Client: The target is a Rieske 2Fe-2S domain-containing protein from Nitrosopumilales. The site spans loops, strands and short helical stretches, and the binder is a helical miniprotein of 65 residues.

Target sequence: MSAKAKLELPDGSQANIKTFPVNHSETVIYPLTSDQTLNKESFRLWQFIRLPPELGGNKNDVSAFRMYSQICLHLWCLWKYWPDPGRKRGECPCHGSMYDPLNGKAFAGPASLQSPPSNVLPMLDLETDGNGNIWILPPIWSPNKNGVVGFGRFLKV

Starting binder: QSLAERIMRILRKVIKRASPEDAEKFRAFLERLEKDPDDEDYKHQVLFLLDIYFDNHPEIRDAAQ

This is the structural model for those sequences.
């Protein structure tokens, strides 16, 4: 929760700026646990995306990458990034919500009709080390960095 | 009352008022939170999803408070 974590790919290797393909995505588990049943919980699933070239994906720093909660903002099915020509967007199969990979904003389907910020996917901040390895920074619960809207909204109880 | 207890109280109110399809999803949240009420990551996730749901269902938000 409070410390940075390795961005582990499904094969167990740490994601690296130099080796992760442009216009490509993976489902990443975060926070990762030793319990494989817990690792399947939907809130631990993230879409890790290296953007297409036209959106800055060729850059050799973390700005080429995005990591969004895989939970659809509408009714919580799991969406996926599709790199196909003419798509290059997040798509939720349940009700047709679609997401802009650059900023996580829903632009089509029912999630796009939700009031801001409920139409923007939670995003994790990333950083690199000196070898290009990618680390996940702990979530920020208040909206105050680079357009990141973490879980900084509070339920009044 | 702890944060987990407050979240579970709100979940129970939402379950009573939501559609059967939505209520089923909130029951799963409630059961998981009851199993491990000290899971900080899970509490924050449930709060996030409730906040989104309430934005879309203000009548349920008002009734559950």
């Amino acid at each position: 929760m409070s410390a940075k974590a390795k961005l582990e790919l499904p094969d167990g290797s740490q994601a690296n700026i130099k080796t992760f393909p442009v216009n490509h995505s993976e489902t990443v588990i975060y926070p990762l646990t030793s319990d494989q049943t817990l690792n399947k919980e939907s809130f631990r699933l993230w879409q890790f995306i290296r953007l297409p070239p036209e959106l800055g994906g060729n850059k050799n720093d973390v700005s080429a990458f995005r990591m969004y909660s895989q939970i659809c903002l509408h009714l919580w099915c799991l969406w996926k990034y599709w790199p196909d020509p003419g798509r290059k967007r997040g798509e939720c199969p349940c009700h047709g919500s679609m997401y802009d990979p650059l900023n996580g904003k829903a632009f089509a389907g029912p999630a796009s009709l939700q009031s801001p910020p409920s139409n923007v996917l939670p995003m994790l901040d990333l950083e690199t080390d000196g070898n290009g390895n990618i680390w996940i920074l702990p979530p920020i619960w208040s909206p105050n960095k680079n357009g990141v809207v973490g879980f900084g909204r509070f339920l009044k109880v | 009352q702890s944060l987990a207890e407050r979240i579970m109280r709100i979940l129970r109110k939402v379950i009573k008022r939501a559609s059967p399809e939505d209520a089923e999803k909130f029951r799963a949240f409630l059961e998981r939170l009851e199993k491990d009420p000290d899971d900080e990551d899970y509490k924050h996730q449930v709060l996030f999803l409730l906040d989104i749901y309430f934005d879309n269902h203000p009548e349920i938000r008002d009734a559950a408070q």

Consultant: Every structure and outcome here is a computed prediction, with no laboratory measurement behind it. The starting binder has no convincing placement on the target. Each step makes substitutions in the incumbent, the best binder so far.

Client: How does a variant with K25H, L47I and N56R stack up against the start?

Consultant: Ahead of it in predicted binding, and all three carry forward. The binder now has a defined position. Its His25, in helix 2, rests on the target's Trp76. In helix 3, Ile47 meets the target's Val148 and Leu155, while Arg56 hydrogen-bonds to the target's Gln114 and His74 backbone. Arginine's reach plausibly suits these loops, but no single substitution can take the credit.

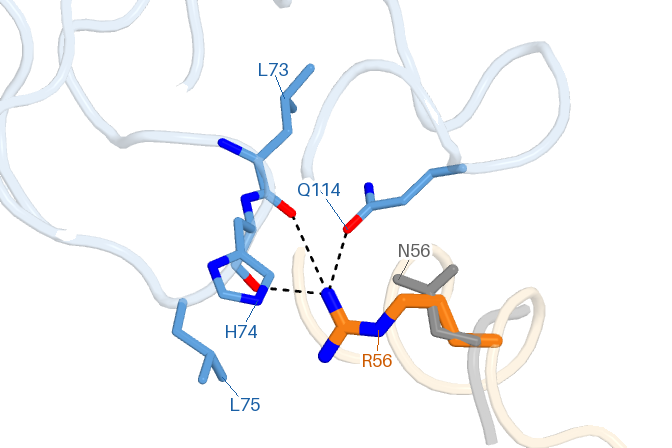
N56R beside the target's Leu73, His74, Leu75 and Gln114, with the old side chain gray, the new one orange and target residues blue. The close-ups each come from a single predicted structure, whose polar contacts are dashed; the discussion ignores those that don't recur across predictions.

Client: Is a variant with Y42F, I47K and R56M worse at binding than the incumbent?

Consultant: Yes, it is predicted to be far worse, so the incumbent stays. The binder no longer settles anywhere reliably. Lysine puts a charge where Ile47 meets greasy target side chains, methionine cannot replace Arg56's hydrogen bonds, and Tyr42, against the target's Phe43, loses its hydroxyl. Any of these could contribute.

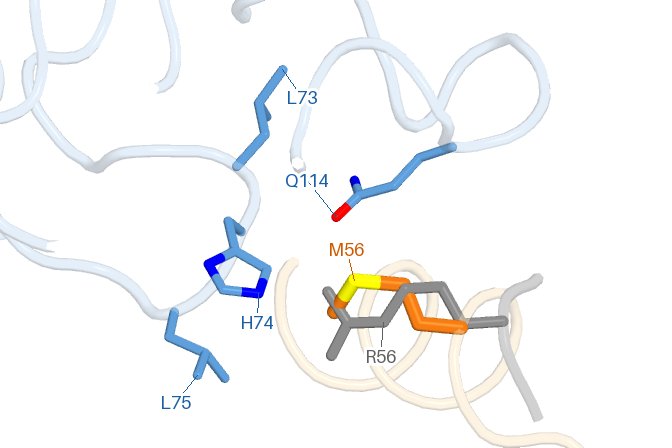
R56M with the target's Leu73, His74, Leu75 and Gln114.

Client: How would you characterise the impact of I7V, F26Q and L49M on the bound state?

Consultant: The modelled bound state is destabilised, and they are dropped. Val7, in helix 1, only grazes the target's Val157, and Met49 adds the target's Ile71 to its Trp76 contact. The binder's Ile52 also reaches Trp76, but Gln26 gives up phenylalanine's contact with that ring. Losing this aromatic partner may be the cost.

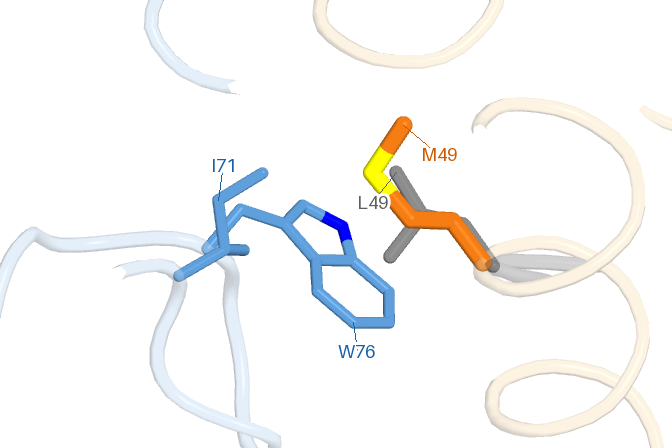
L49M with the target's Ile71 and Trp76.

Client: Does D51Q gain or lose affinity?

Consultant: It loses predicted affinity and is set aside. The binder's Asp51, in helix 3, forms a salt bridge with the target's Arg153. Glutamine still touches Arg153 and Leu155 but cannot pair charges, and the binder's Phe48 slips away from the target's Leu73 and Arg153. The longer side chain and disturbed packing may matter as much as the charge.

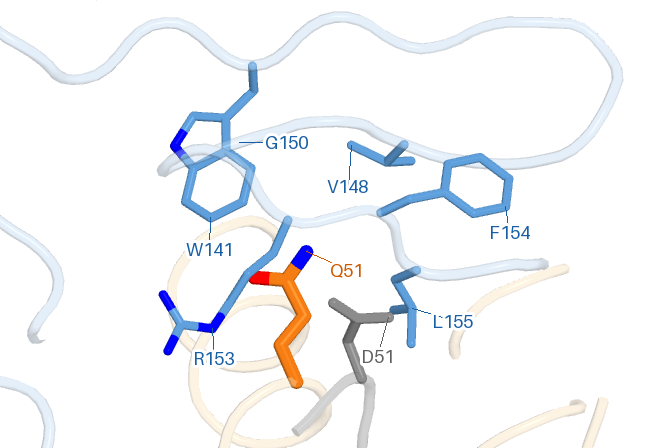
D51Q with target residues including Arg153 and Leu155.

Client: Imagine the incumbent with only D41F and Q45M changed. How does affinity compare?

Consultant: Predicted affinity is higher, making this the new incumbent. Early in helix 3, Asp41 lies against the target's Pro31 and Phe43; phenylalanine keeps those and adds Met1, Trp46 and Trp141. Met45 retains glutamine's contact with the target's Phe43 and trades Ile71 for Phe151. Together they replace polar groups with nonpolar ones, which probably suits this aromatic patch.

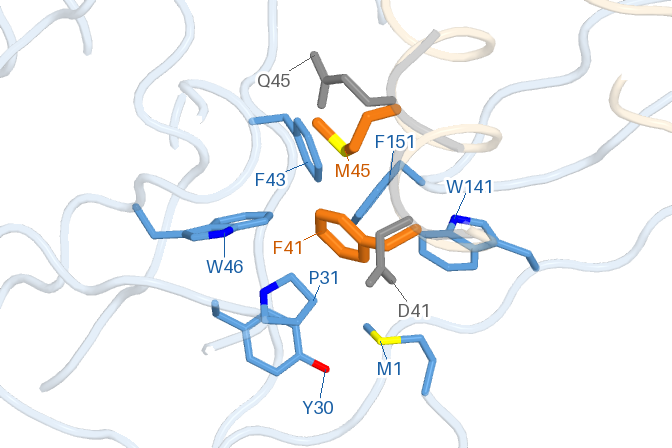
D41F and Q45M with target residues including Pro31, Phe43, Trp46, Trp141 and Phe151.

Client: Where do R6E and D51N leave the binder relative to the incumbent?

Consultant: Roughly level in the prediction, so neither is adopted. Glu6 loses arginine's hydrogen bonds to the target's Lys145 and Val157 backbones, and Asn51 gives up the Arg153 salt bridge, just brushing the target's Ser118. Other contacts with the target's tail fade, while the binder's Phe41 picks up the target's Pro139. Apparently the salt bridge is dispensable in this setting.

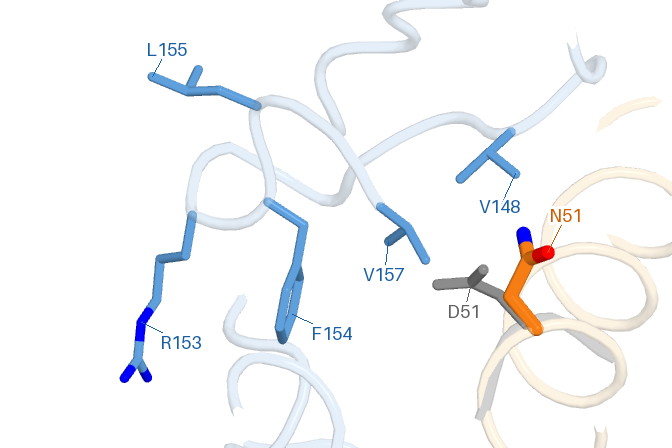
D51N with target residues including Arg153 and Leu155.

Client: Is F41V worse at binding than the incumbent?

Consultant: Yes, far worse by prediction, and Phe41 stays. Valine still touches the target's Pro31 and Phe43 but falls short of Met1, Trp46 and Trp141. A hydrogen bond from the binder's Arg56 to the target's Gln114 does not compensate. Being nonpolar seems insufficient here without the size to span the patch.

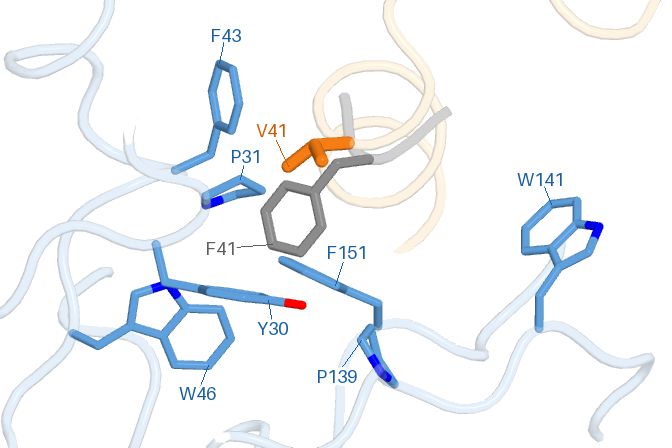
F41V with target residues including Pro31, Phe43, Trp46 and Trp141.

Client: What does Y42L do to the bound state?

Consultant: It destabilises the modelled complex, so Tyr42 remains. Both side chains lean on the target's Phe43, and the contacts alone do not explain the loss. A flat ring may simply fit that neighbour better.

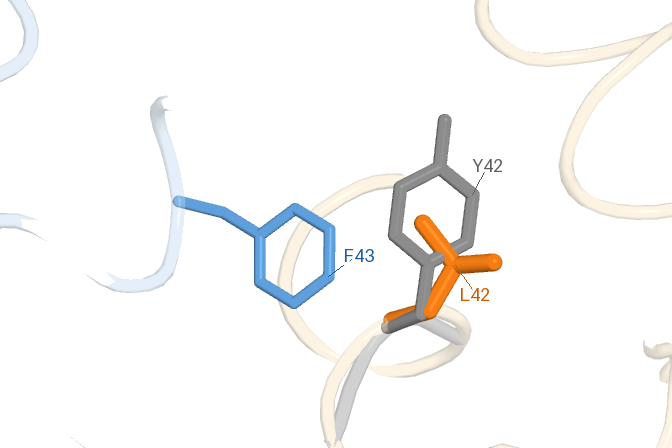
Y42L with the target's Phe43.

Client: Is affinity gained or lost with F26L, F48E and R56S?

Consultant: A great deal of predicted affinity is lost, and none is kept. Leu26 still meets the target's Trp76. Glu48 gains a salt bridge with the target's Arg153 but loses Leu73, and brings a charge beside Pro122 and Phe151. Ser56 cannot reach the target's His74 backbone and hardly meets Gln114. Burying that charge and shortening the arginine could each outweigh the new ion pair.

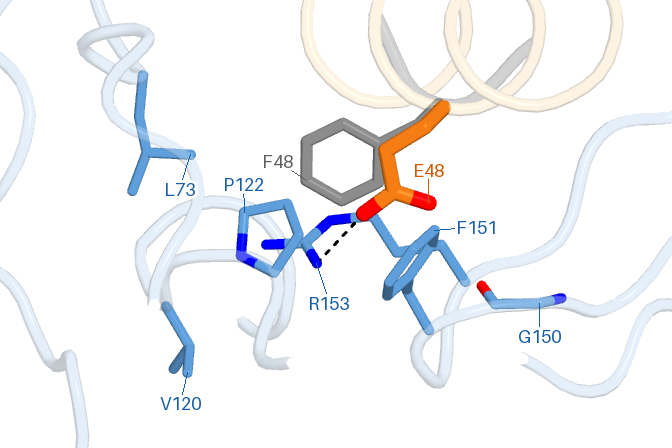
F48E with target residues including Leu73, Pro122, Phe151 and Arg153.

Client: Suppose the only difference is L49V. How does affinity compare?

Consultant: It is predicted to be higher, and Val49 joins the incumbent. Leucine, midway along helix 3, touches the target's Trp76; valine touches both Trp76 and Phe43. The binder's Phe41 also gains the target's Arg44. The shorter side chain may let the helix sit more snugly.

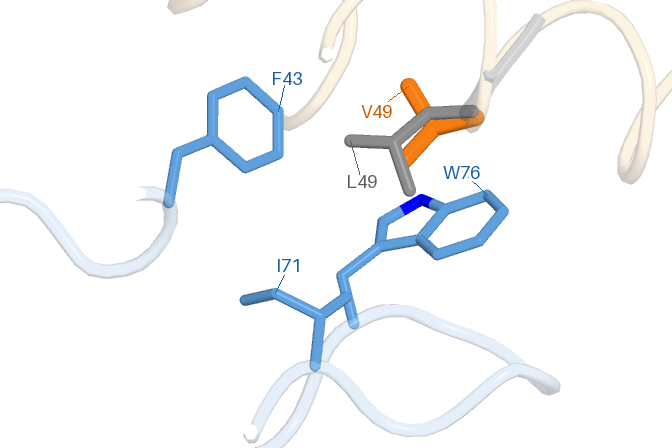
L49V with the target's Phe43, Ile71 and Trp76.

Client: How does a variant with A4G, V46T and D55S stack up?

Consultant: Far behind in predicted binding, so it is discarded. The binder's position 4 has no lasting target contact either way, though glycine can loosen a helix. Thr46, like valine, only skims the target's Phe43. Ser55 keeps aspartate's hydrogen bond to the target's Ser118 but loses its salt bridge with Arg153. This step alone cannot assign the blame.

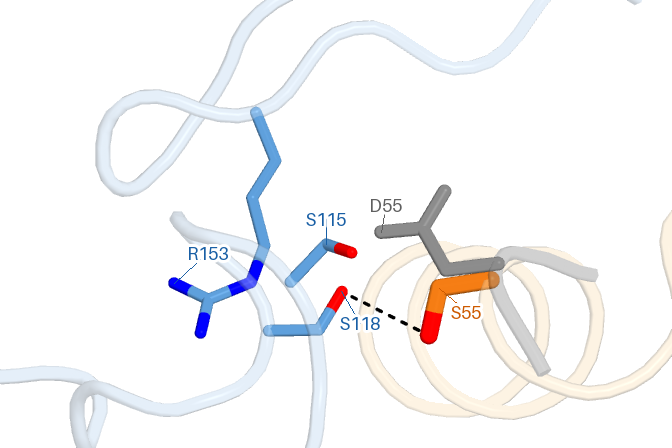
D55S with the target's Ser115, Ser118 and Arg153.

Client: Is V46T alone worse than the incumbent?

Consultant: Yes, predicted binding is far worse, enough to account for the previous step, and Val46 stays. The faint contact with the target's Phe43 is unchanged and offers no explanation. Perhaps valine supports the binder's own core, where a hydroxyl would be costly.

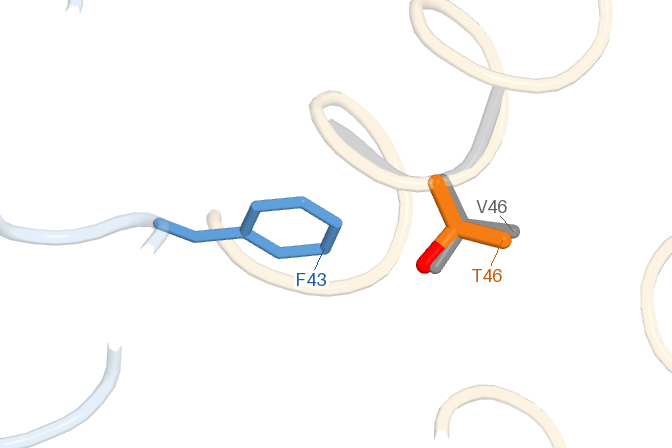
V46T with the target's Phe43.

Client: How do R6M, R32M and Y53R affect the bound state?

Consultant: The computed complex is greatly destabilised, and the incumbent stands. No dependable placement remains. The methionines remove Arg6's hydrogen bond to the target's Val157 backbone and Arg32's salt bridge, from helix 2, with the target's Glu41. Arg53 replaces a ring lying against the target's Trp76. Since the binder tolerates losing Arg6 in an earlier step, the other two are likelier causes.

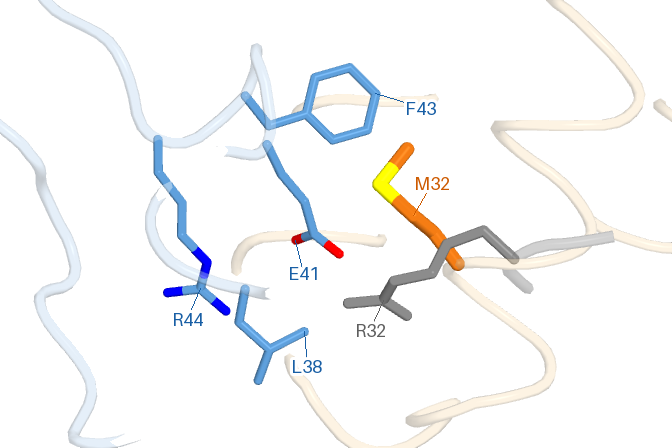
R32M with the target's Leu38, Glu41, Phe43 and Arg44.

Client: Does a variant with Y42F, V49A and I52K gain or lose affinity?

Consultant: It loses predicted affinity heavily and goes no further. Again the binder finds no settled position. Alanine trims the side chain touching the target's Phe43 and Trp76, and lysine brings charge to where Ile52 meets the target's Leu73, Trp76 and Ser118. Both could spoil nonpolar packing, while Y42F's share remains unknown.

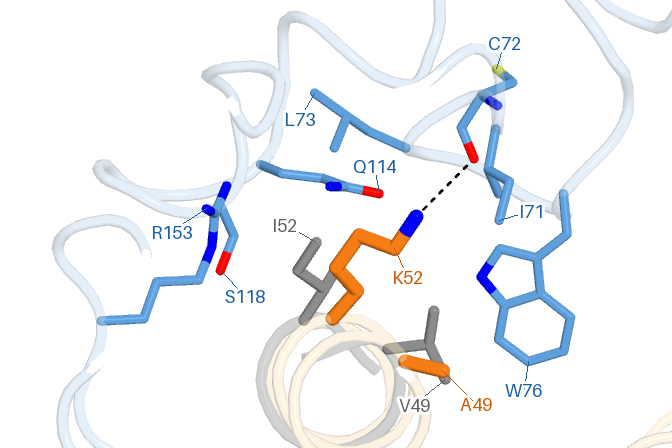
I52K and V49A with target residues including Leu73, Trp76 and Ser118.

Client: Imagine the incumbent with F29I, I52A and D55S. How does that compare?

Consultant: Predicted affinity is higher, and all three enter the incumbent. Ile29, in helix 2, keeps the target's Phe43 and adds Trp76. Ala52 exchanges isoleucine's partners for the target's Leu75, and Ser55 trades its Ser118 and Arg153 contacts for a hydrogen bond to the target's Ser115 backbone. The binder's Asp22 now hydrogen-bonds to Trp76, as Tyr53 leaves that ring. Smaller side chains may collectively let the binder reseat against these loops.

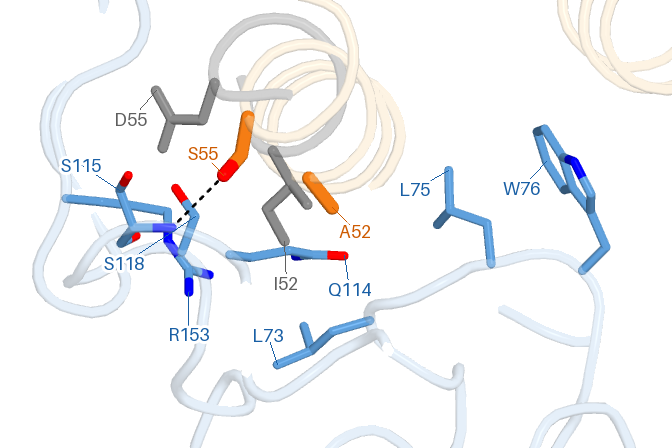
I52A and D55S with target residues including Leu75, Ser115, Ser118 and Arg153.

Client: Where does a variant with I10S, F41Y and A52R stand?

Consultant: Far behind the incumbent in the prediction, so it is dropped. Ser10 loses the target's Val157. Tyr41 hydrogen-bonds to the target's Trp46 and the Tyr30 and Phe43 backbones, but no longer packs against Trp46, nor does the binder's Met45. Arg52 swaps the target's Leu75 for Leu73 and Ser118. The new hydrogen bonds may not repay the disturbed packing, though the causes are entangled.

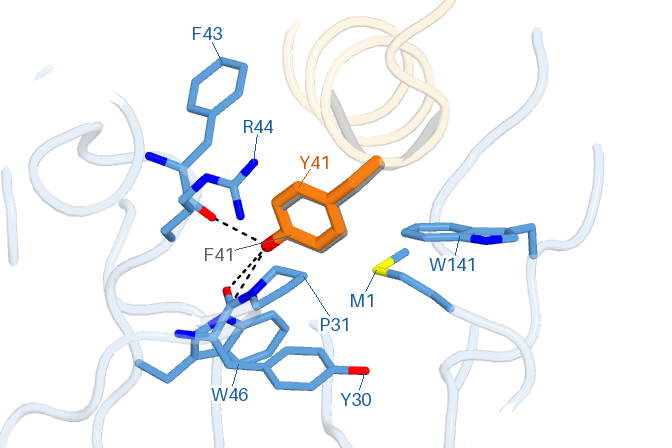
F41Y with target residues including Tyr30, Phe43 and Trp46.

Client: Is H25M worse at binding than the incumbent?

Consultant: No, it is predicted to be about equivalent, and His25 stays. Either side chain lies against the target's Trp76, suggesting some tolerance here. Added contacts with the target's Trp141 and Phe151 from elsewhere in the binder bring no clear benefit.

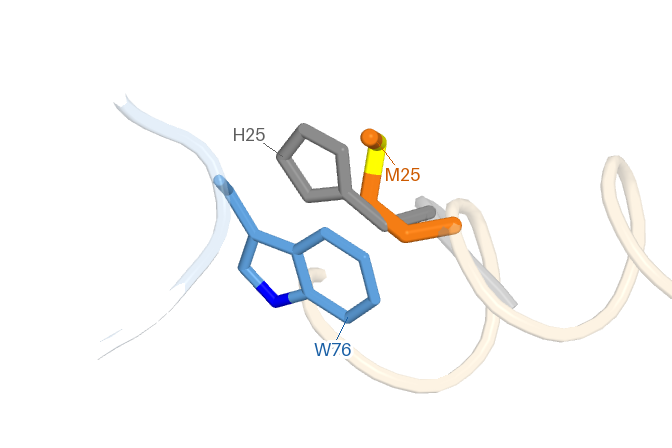
H25M with the target's Trp76.

Client: How would you characterise the impact of D39E, Y42V and V49T?

Consultant: The modelled bound state is strongly destabilised, and none is retained. In the loop before helix 3, Glu39 loses aspartate's salt bridge with the target's Arg44 despite having the same charge. Val42 loses the target's Phe43, and Thr49 keeps Trp76 but loses Phe43 and Leu75. The binder's Asp22 and Ile29 also let go of Trp76. Thinner packing across this patch is a plausible cause.

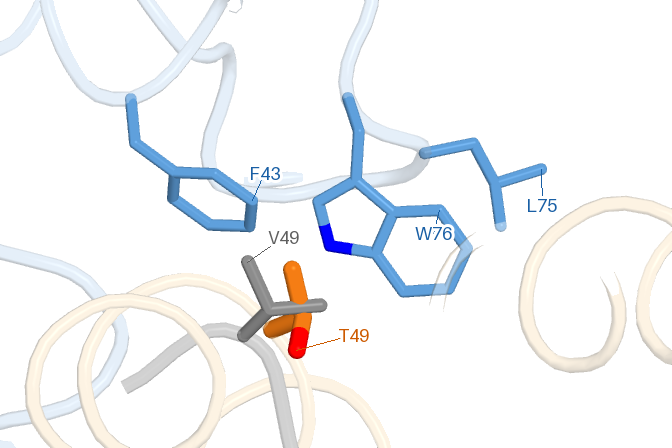
V49T with the target's Phe43, Leu75 and Trp76.

Client: Which design is best overall?

Consultant: The one combining K25H, F29I, D41F, Q45M, L47I, L49V, I52A, D55S and N56R. Its predicted binding is far better than the start's, and its interface is modelled with confidence.

Final binder: QSLAERIMRILRKVIKRASPEDAEHFRAILERLEKDPDDEFYKHMVIFVLDAYFSRHPEIRDAAQ

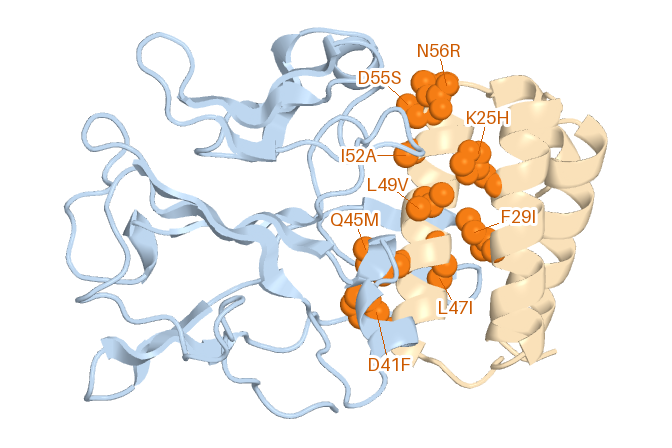
The whole final complex, with the target pale blue, the binder pale orange and side chains that differ from the start as orange spheres.

Client: What does this target want from a binder?

Consultant: The predictions favor a largely nonpolar helix 3 fitted to the target's aromatic residues. Single substitutions give the clearest evidence: a large ring at binder position 41 reaching the target's Trp46 and Trp141, tyrosine over leucine at 42, valine over leucine at 49, and valine over threonine at 46.

Grouped substitutions suggest nonpolar side chains at 45, 47 and 48, small ones at 52 and 55, and Phe26 and Ile29 against the target's Trp76. Around the edge, the binder's Arg56 reaches the target's His74 and Gln114, while binder Arg32, Asp39 and Asp51 pair with target Glu41, Arg44 and Arg153 respectively, though that last pair appears negotiable.

The predictions disfavor valine at 41, glutamine at 51 and, less certainly, charges at 47, 48 or 52. Extra hydrogen bonds or salt bridges do not rescue the variants here that also disturb the nonpolar packing.